Designing a nanobody against a pentapeptide repeat protein

The target is a pentapeptide repeat-containing protein from an Actinomycetes bacterium: MDSSIDLNGGQLASRDFSGADLSNADLSSSNLWRANLCEVDLSGANLCRAFLCEVDLTGANLSNADLSGADLWSANLTGANLSGATLTGANMSGSNLEGAILPHNFGKIDSWSAGAWPTTLWPEGYGPVS

The starting nanobody, numbered sequentially rather than by an antibody scheme: QVQLVESGGGLVQAGGSLRLSCAASGSTFNLHPDGWYRQAPGKQREVVATSLGGGRAEYADSVKGRFTISRDNDKNTVDLQMNNLKPEDTADYYCRAIQFLGPGLGDTYWGQGTQVTVSS

Folding the sequences together gives this model.
């Protein structure tokens, strides 16, 4: 069953998707290392276990996206919309979330460590709950 | 297997400079070289500097303005330029990298260390 763009397992590192409509796309397990996803529409997208290290997601729409198990090490999520997103088990170390809208009840930060170096830049009023 | 090899340590007089280099080899898929740590005799290992994407770097307060971290992703190296060295900087210096293995899991690699001795 496929009603959206299927890029499962894709080799997409350093690609420029800025401003693209990837809503509901299947990007699970894809390699998006250092991709430009600035202002991309990823609403409802499947990013489960994707490799998003050093990605530019500035201003991206990630509402209702599945980021469970994703590696967001050092990702730029400044101003991104993560409302309704799933971040269970994601690695958020070193990411920049300033100005981002986080999911309701966000309390789990990454799968590796809480509060460790490198420092994650949280939006005002958020951060590791432990 | 991931192997981290540090180099550049040695004996230097106070006020001097050293450049440490860390090279990663082996199975480096999704390996995040995050920076340099040090351990002085009888003390716990502490973070010195980390290098992040977008040119962002973080430094321990004790080394700010004296140390500069740089990363070369093409060579898989992380270097630490240490200027105006002080006897308090004497320690074994370790490079660290993290390879993400999935939710709730991390695999951390350390180099064997390179010794820095700063004489007064």

All structures and binding changes here are computed predictions, not observations.

Problem: In the binder's CDR3, G102 grazes target R49, P103 rests on target G69, and D107 brushes target W112. Is G102E/P103T/D107W predicted to harm binding?

Solution: Yes, and the starting design remains the reference. No reliable pose emerges. Replacing glycine and proline may reshape the loop, but no swap can be singled out.

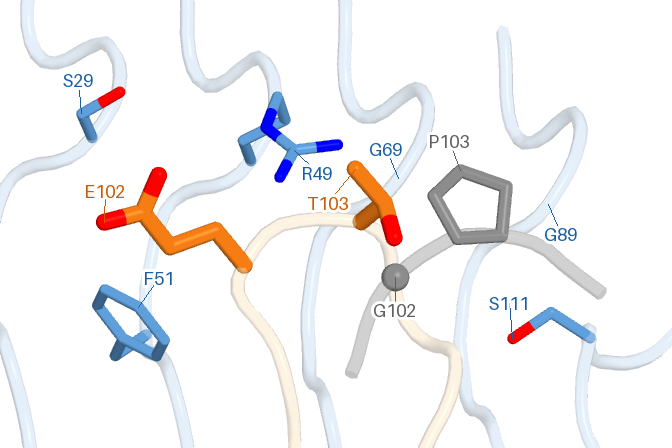
G102E and P103T overlaid on the earlier pose near target R49 and G69, with old side chains gray, new ones orange and target residues blue. In every panel, a dashed line is a polar contact in that particular model; only those that persist from model to model count as bonds in the text.

Problem: Also in CDR3, G106 skims target W112, while L105 and T108 have no lasting contact. Would L105D/G106P/T108D leave predicted binding unaffected?

Solution: No, it drops, and the reference stands. The model cannot settle on a pose; perhaps the loop tolerates proline or extra negative charge poorly.

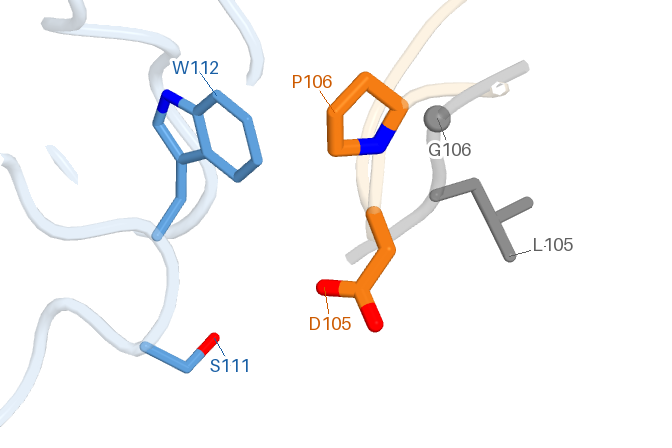
G106P and L105D near target S111 and W112.

Problem: Binder N30 (CDR1) touches target F51 and hydrogen-bonds to D71. Binder T50 (CDR2) leans on target W117, whose backbone bonds to binder R96 (CDR3). Is N30S/T50L/R96G a predicted gain, loss or wash?

Solution: Probably a loss, so the reference stays. The pose is uncertain, and disturbing the hold on W117 is one possible cause.

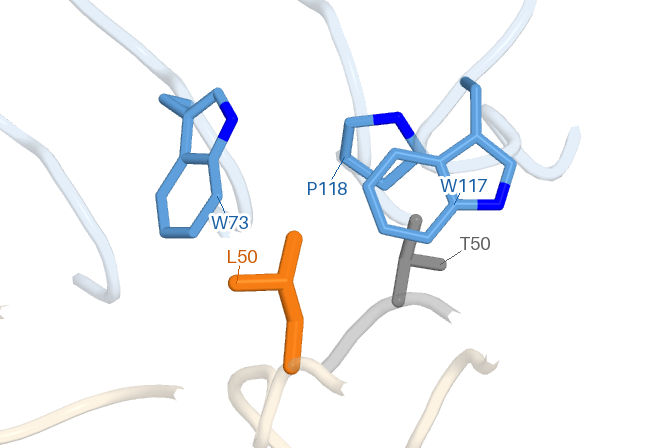
T50L beside target W73, W117 and P118.

Problem: Binder E58 (CDR2) lies against target W117 and T119, hydrogen-bonding to T119's side chain and backbone. Is E58D expected to be deleterious?

Solution: Yes, and it is set aside. No dependable pose is found. Aspartate keeps the charge but is one carbon shorter, suggesting that reach matters.

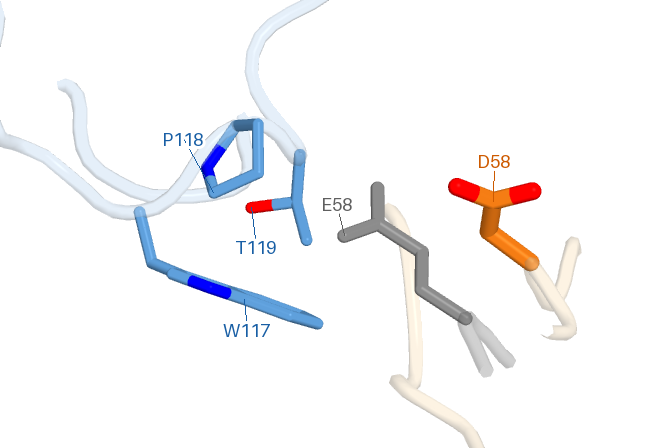
E58D beside target W117, P118 and T119.

Problem: Binder T50 sits against target W117. Would T50I alone leave modelled binding unchanged?

Solution: No, it falls, and T50 stays. As with the design containing leucine here, the pose is unresolved. The site may want something small and polar.

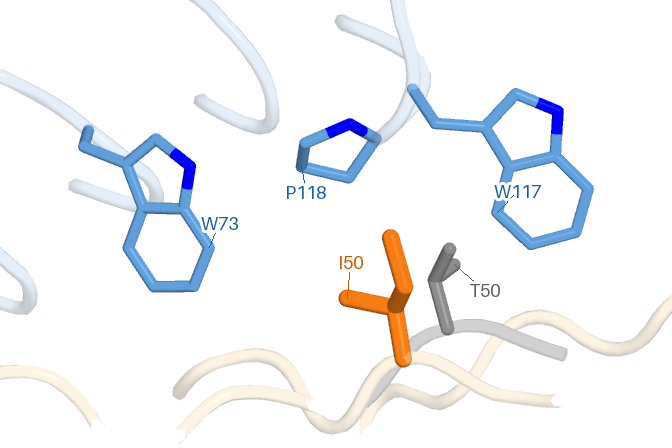
T50I among target W73, W117 and P118.

Problem: The backbone of binder G53 (CDR2) hydrogen-bonds to target S74, while L101 (CDR3) has no stable partner. Quick check on G53A/L101Y: predicted gain, loss or wash?

Solution: A gain, and this becomes the reference. A53 keeps the S74 bond and meets target E54, while Y101 grazes target F51. The pose shifts: binder T50 now hydrogen-bonds to W117, H32 reaches E54, and F100 trades N91 for C53. A snugger fit may explain the gain, though neither swap can claim it alone.

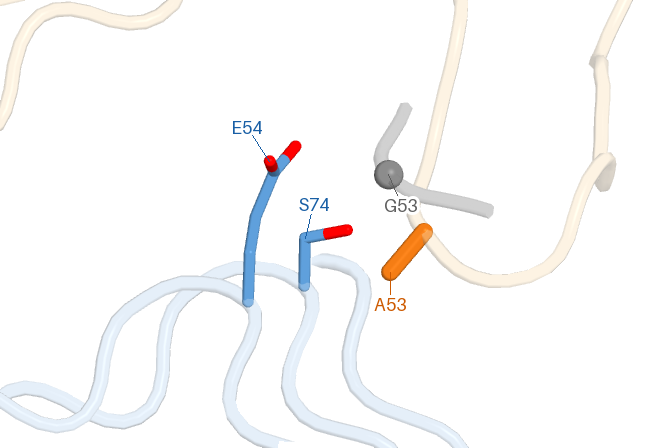
G53A beside target E54 and S74.

Problem: Binder E58 grips target W117 and T119, and Y101 just reaches target F51. Is E58L/Y101R predicted to hurt binding?

Solution: Yes, severely, so the reference holds. No convincing pose remains. Leucine cannot hydrogen-bond as glutamate does, although arginine may share the blame.

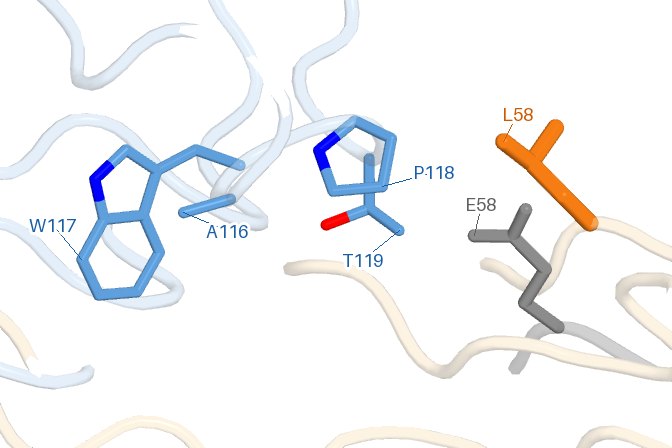
E58L near target W117 and T119.

Problem: In CDR1, F29 brushes target N31, and L31 skims target W33 and R34. In CDR3, F100 lies against target C53, D71 and W73. Would F29E/L31Y/F100H leave predicted binding as it is?

Solution: No, it rises, and all three swaps enter the reference. H100 settles against target W33, while E29 and Y31 make no lasting contact. Binder L105 gains F51, H32 leaves E54, and P103 leaves G69 and A70. A repositioned CDR3 may help, but the individual contributions are unknown.

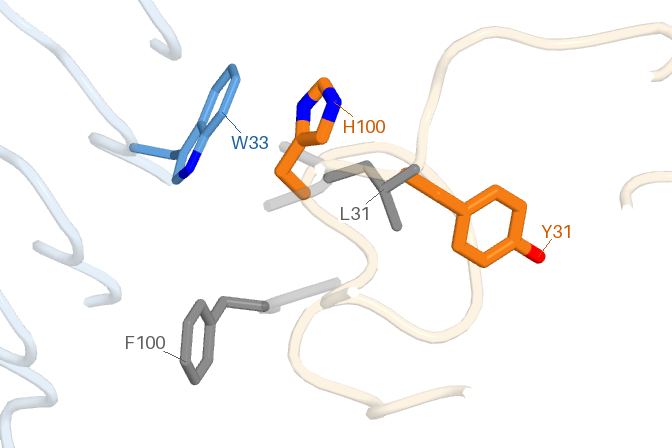
F100H and L31Y with target W33, the old binder overlaid on the new pose.

Problem: Binder D34 (CDR1) rests against target W73. Does the model make D34E a gain, a loss or a wash?

Solution: A wash, so the reference keeps D34. Glutamate also touches W73, and this contact apparently accommodates either acid.

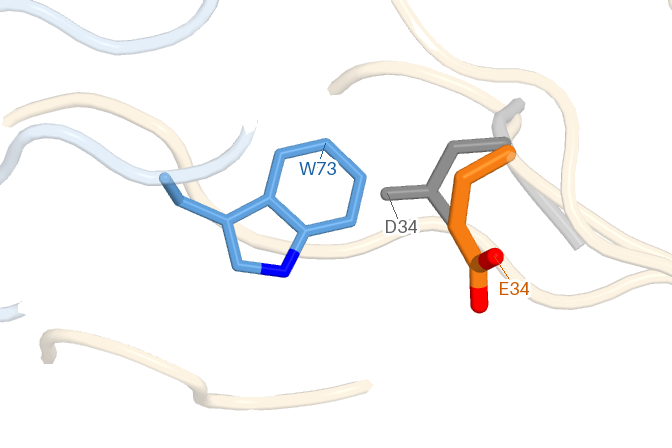
D34E beside target W73.

Problem: Binder L52 (CDR2) contacts target W73 and P118, while E58 holds W117 and T119. Is L52I/E58S deleterious to predicted binding?

Solution: Yes, strongly, and it is discarded. The pose shifts, I52 moves to target T119 and L121, and S58 only grazes T119. Binder T50 loses its W73 contact and its bond to W117, and a new bond from H32 to target E54 does not compensate. Serine, like aspartate, is plausibly too short, though I52 may also contribute.

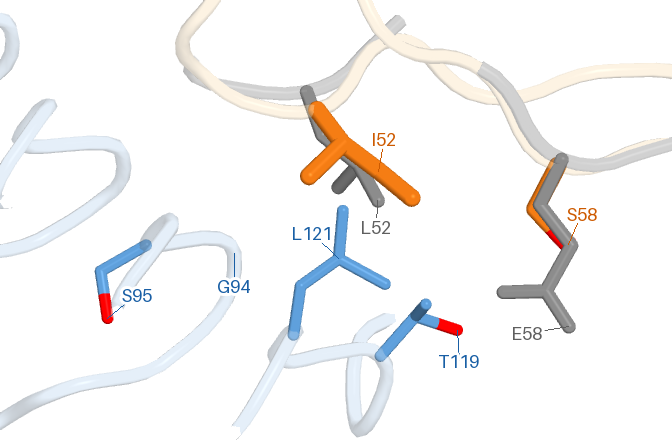
L52I and E58S near target T119 and L121, the old binder overlaid on the new pose.

Problem: Binder R56 (CDR2) hydrogen-bonds to the backbone of target G94 and T119 and lies along L121. Would R56W leave computed binding unaffected?

Solution: No, it drops sharply, so R56 stays. Tryptophan keeps L121 but loses the hydrogen bonds. Binder T50 and L52 part from W73, and L105 from F51, while P103 picks up G69, A70 and D71. Arginine's long, hydrogen-donating side chain probably anchors CDR2 in a way bulk cannot.

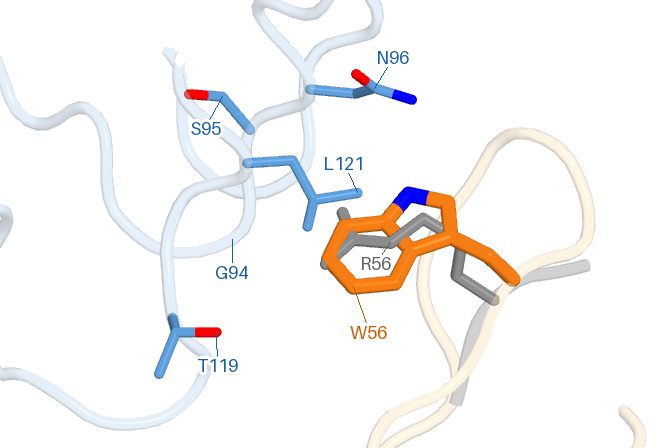
R56W near target G94, T119 and L121.

Problem: In the current reference, binder I98 (CDR3) has no persistent target contact. What is the prediction for I98R: gain, loss or wash?

Solution: A large gain, making this the reference. R98 forms a salt bridge with target D71 and lies against W73, and binder L105 also reaches D71. Arginine likely suits this spot because it can pair with an acid while resting on the neighboring aromatic ring.

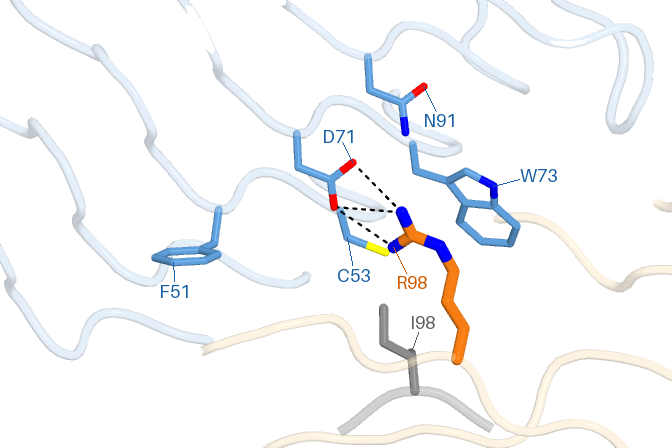
I98R with target D71 and W73.

Problem: Binder R56 bonds to target G94 and T119, and E58 to T119. Binder Y101 now hydrogen-bonds to target Q11 and contacts N31 and F51. Is R56L/E58L/Y101I expected to weaken binding?

Solution: Yes, greatly, and the reference is unchanged. The model finds no trustworthy pose. All three swaps remove hydrogen-bonding groups, a likely cause, though their costs cannot be separated.

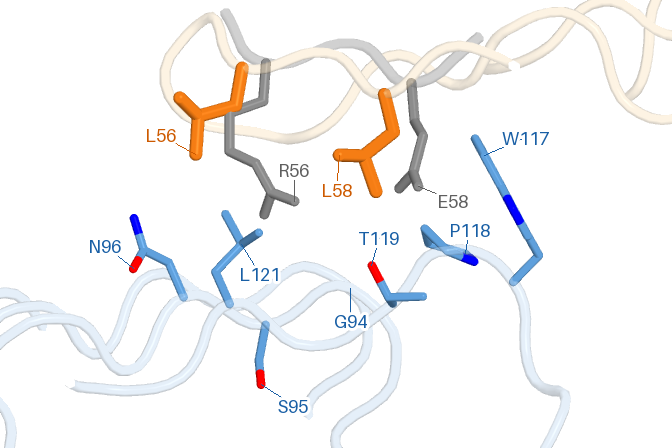
E58L and R56L near target G94, W117, T119 and L121.

Problem: Binder Y101 spans target Q11, N31 and F51. Would restoring leucine with Y101L leave predicted binding intact?

Solution: No, it declines, and tyrosine stays. Leucine still touches N31 and F51 but cannot bond to Q11, suggesting that tyrosine's ring-mounted hydroxyl is useful.

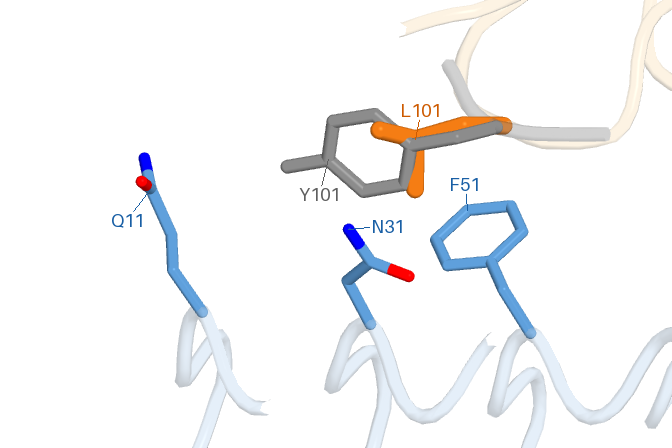
Y101L beside target Q11, N31 and F51.

Problem: Binder D34 touches target W73, and Y101 meets Q11, N31 and F51. Is D34F/Y101S a modelled gain, loss or wash?

Solution: A large loss, so neither swap is kept. The pose is undetermined. Phenylalanine may crowd W73, or serine may be too small to replace tyrosine.

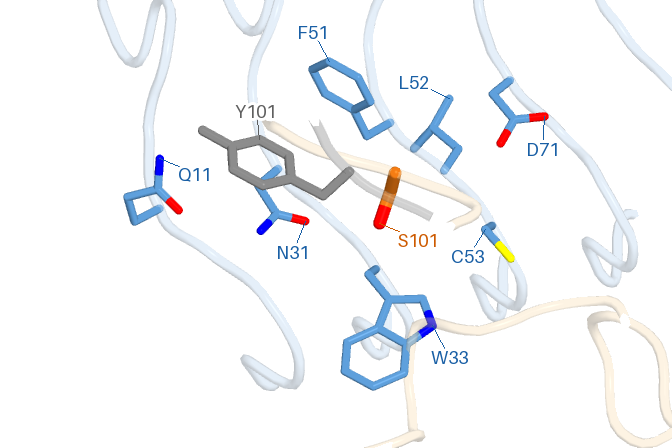
Y101S overlaid on the earlier pose near target Q11, N31 and F51.

The best design carries F29E/L31Y/G53A/I98R/F100H/L101Y. It has a confidently modelled interface and is predicted to bind far better than the start: QVQLVESGGGLVQAGGSLRLSCAASGSTENYHPDGWYRQAPGKQREVVATSLAGGRAEYADSVKGRFTISRDNDKNTVDLQMNNLKPEDTADYYCRARQHYGPGLGDTYWGQGTQVTVSS

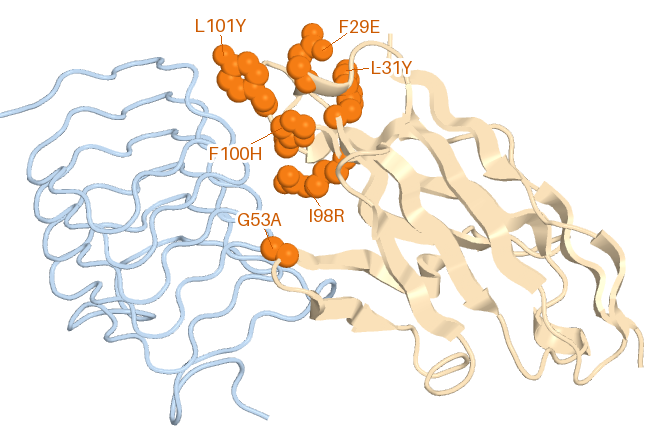
The final complex, with the target pale blue, the binder pale orange and the changed side chains as orange spheres.

The predictions favor a binder whose CDR2 holds the target's loops with specific side chains: a small polar T50 at W117, a long hydrogen donor, R56, at the G94 and T119 backbone, and a full-length acid, E58, at T119. Binder L52 supplies hydrophobic contact with W73 and P118, and A53 fits beside E54 and S74. In the framework, V47 touches target W117, R71 pairs with E54, and N73 bonds to R34, though these go untested.

In CDR3, the predictions favor arginine at 98, against target D71 and W73, and tyrosine at 101, across Q11, N31 and F51. Binder H100, near W33 and C53, has support only as part of a combined swap, and position 34 accepts either acid. The model argues against shortening E58, putting hydrophobic residues at 50, 56 or 58, giving up Y101, and, less specifically, the combined swaps tried across CDR3 positions 102 to 108.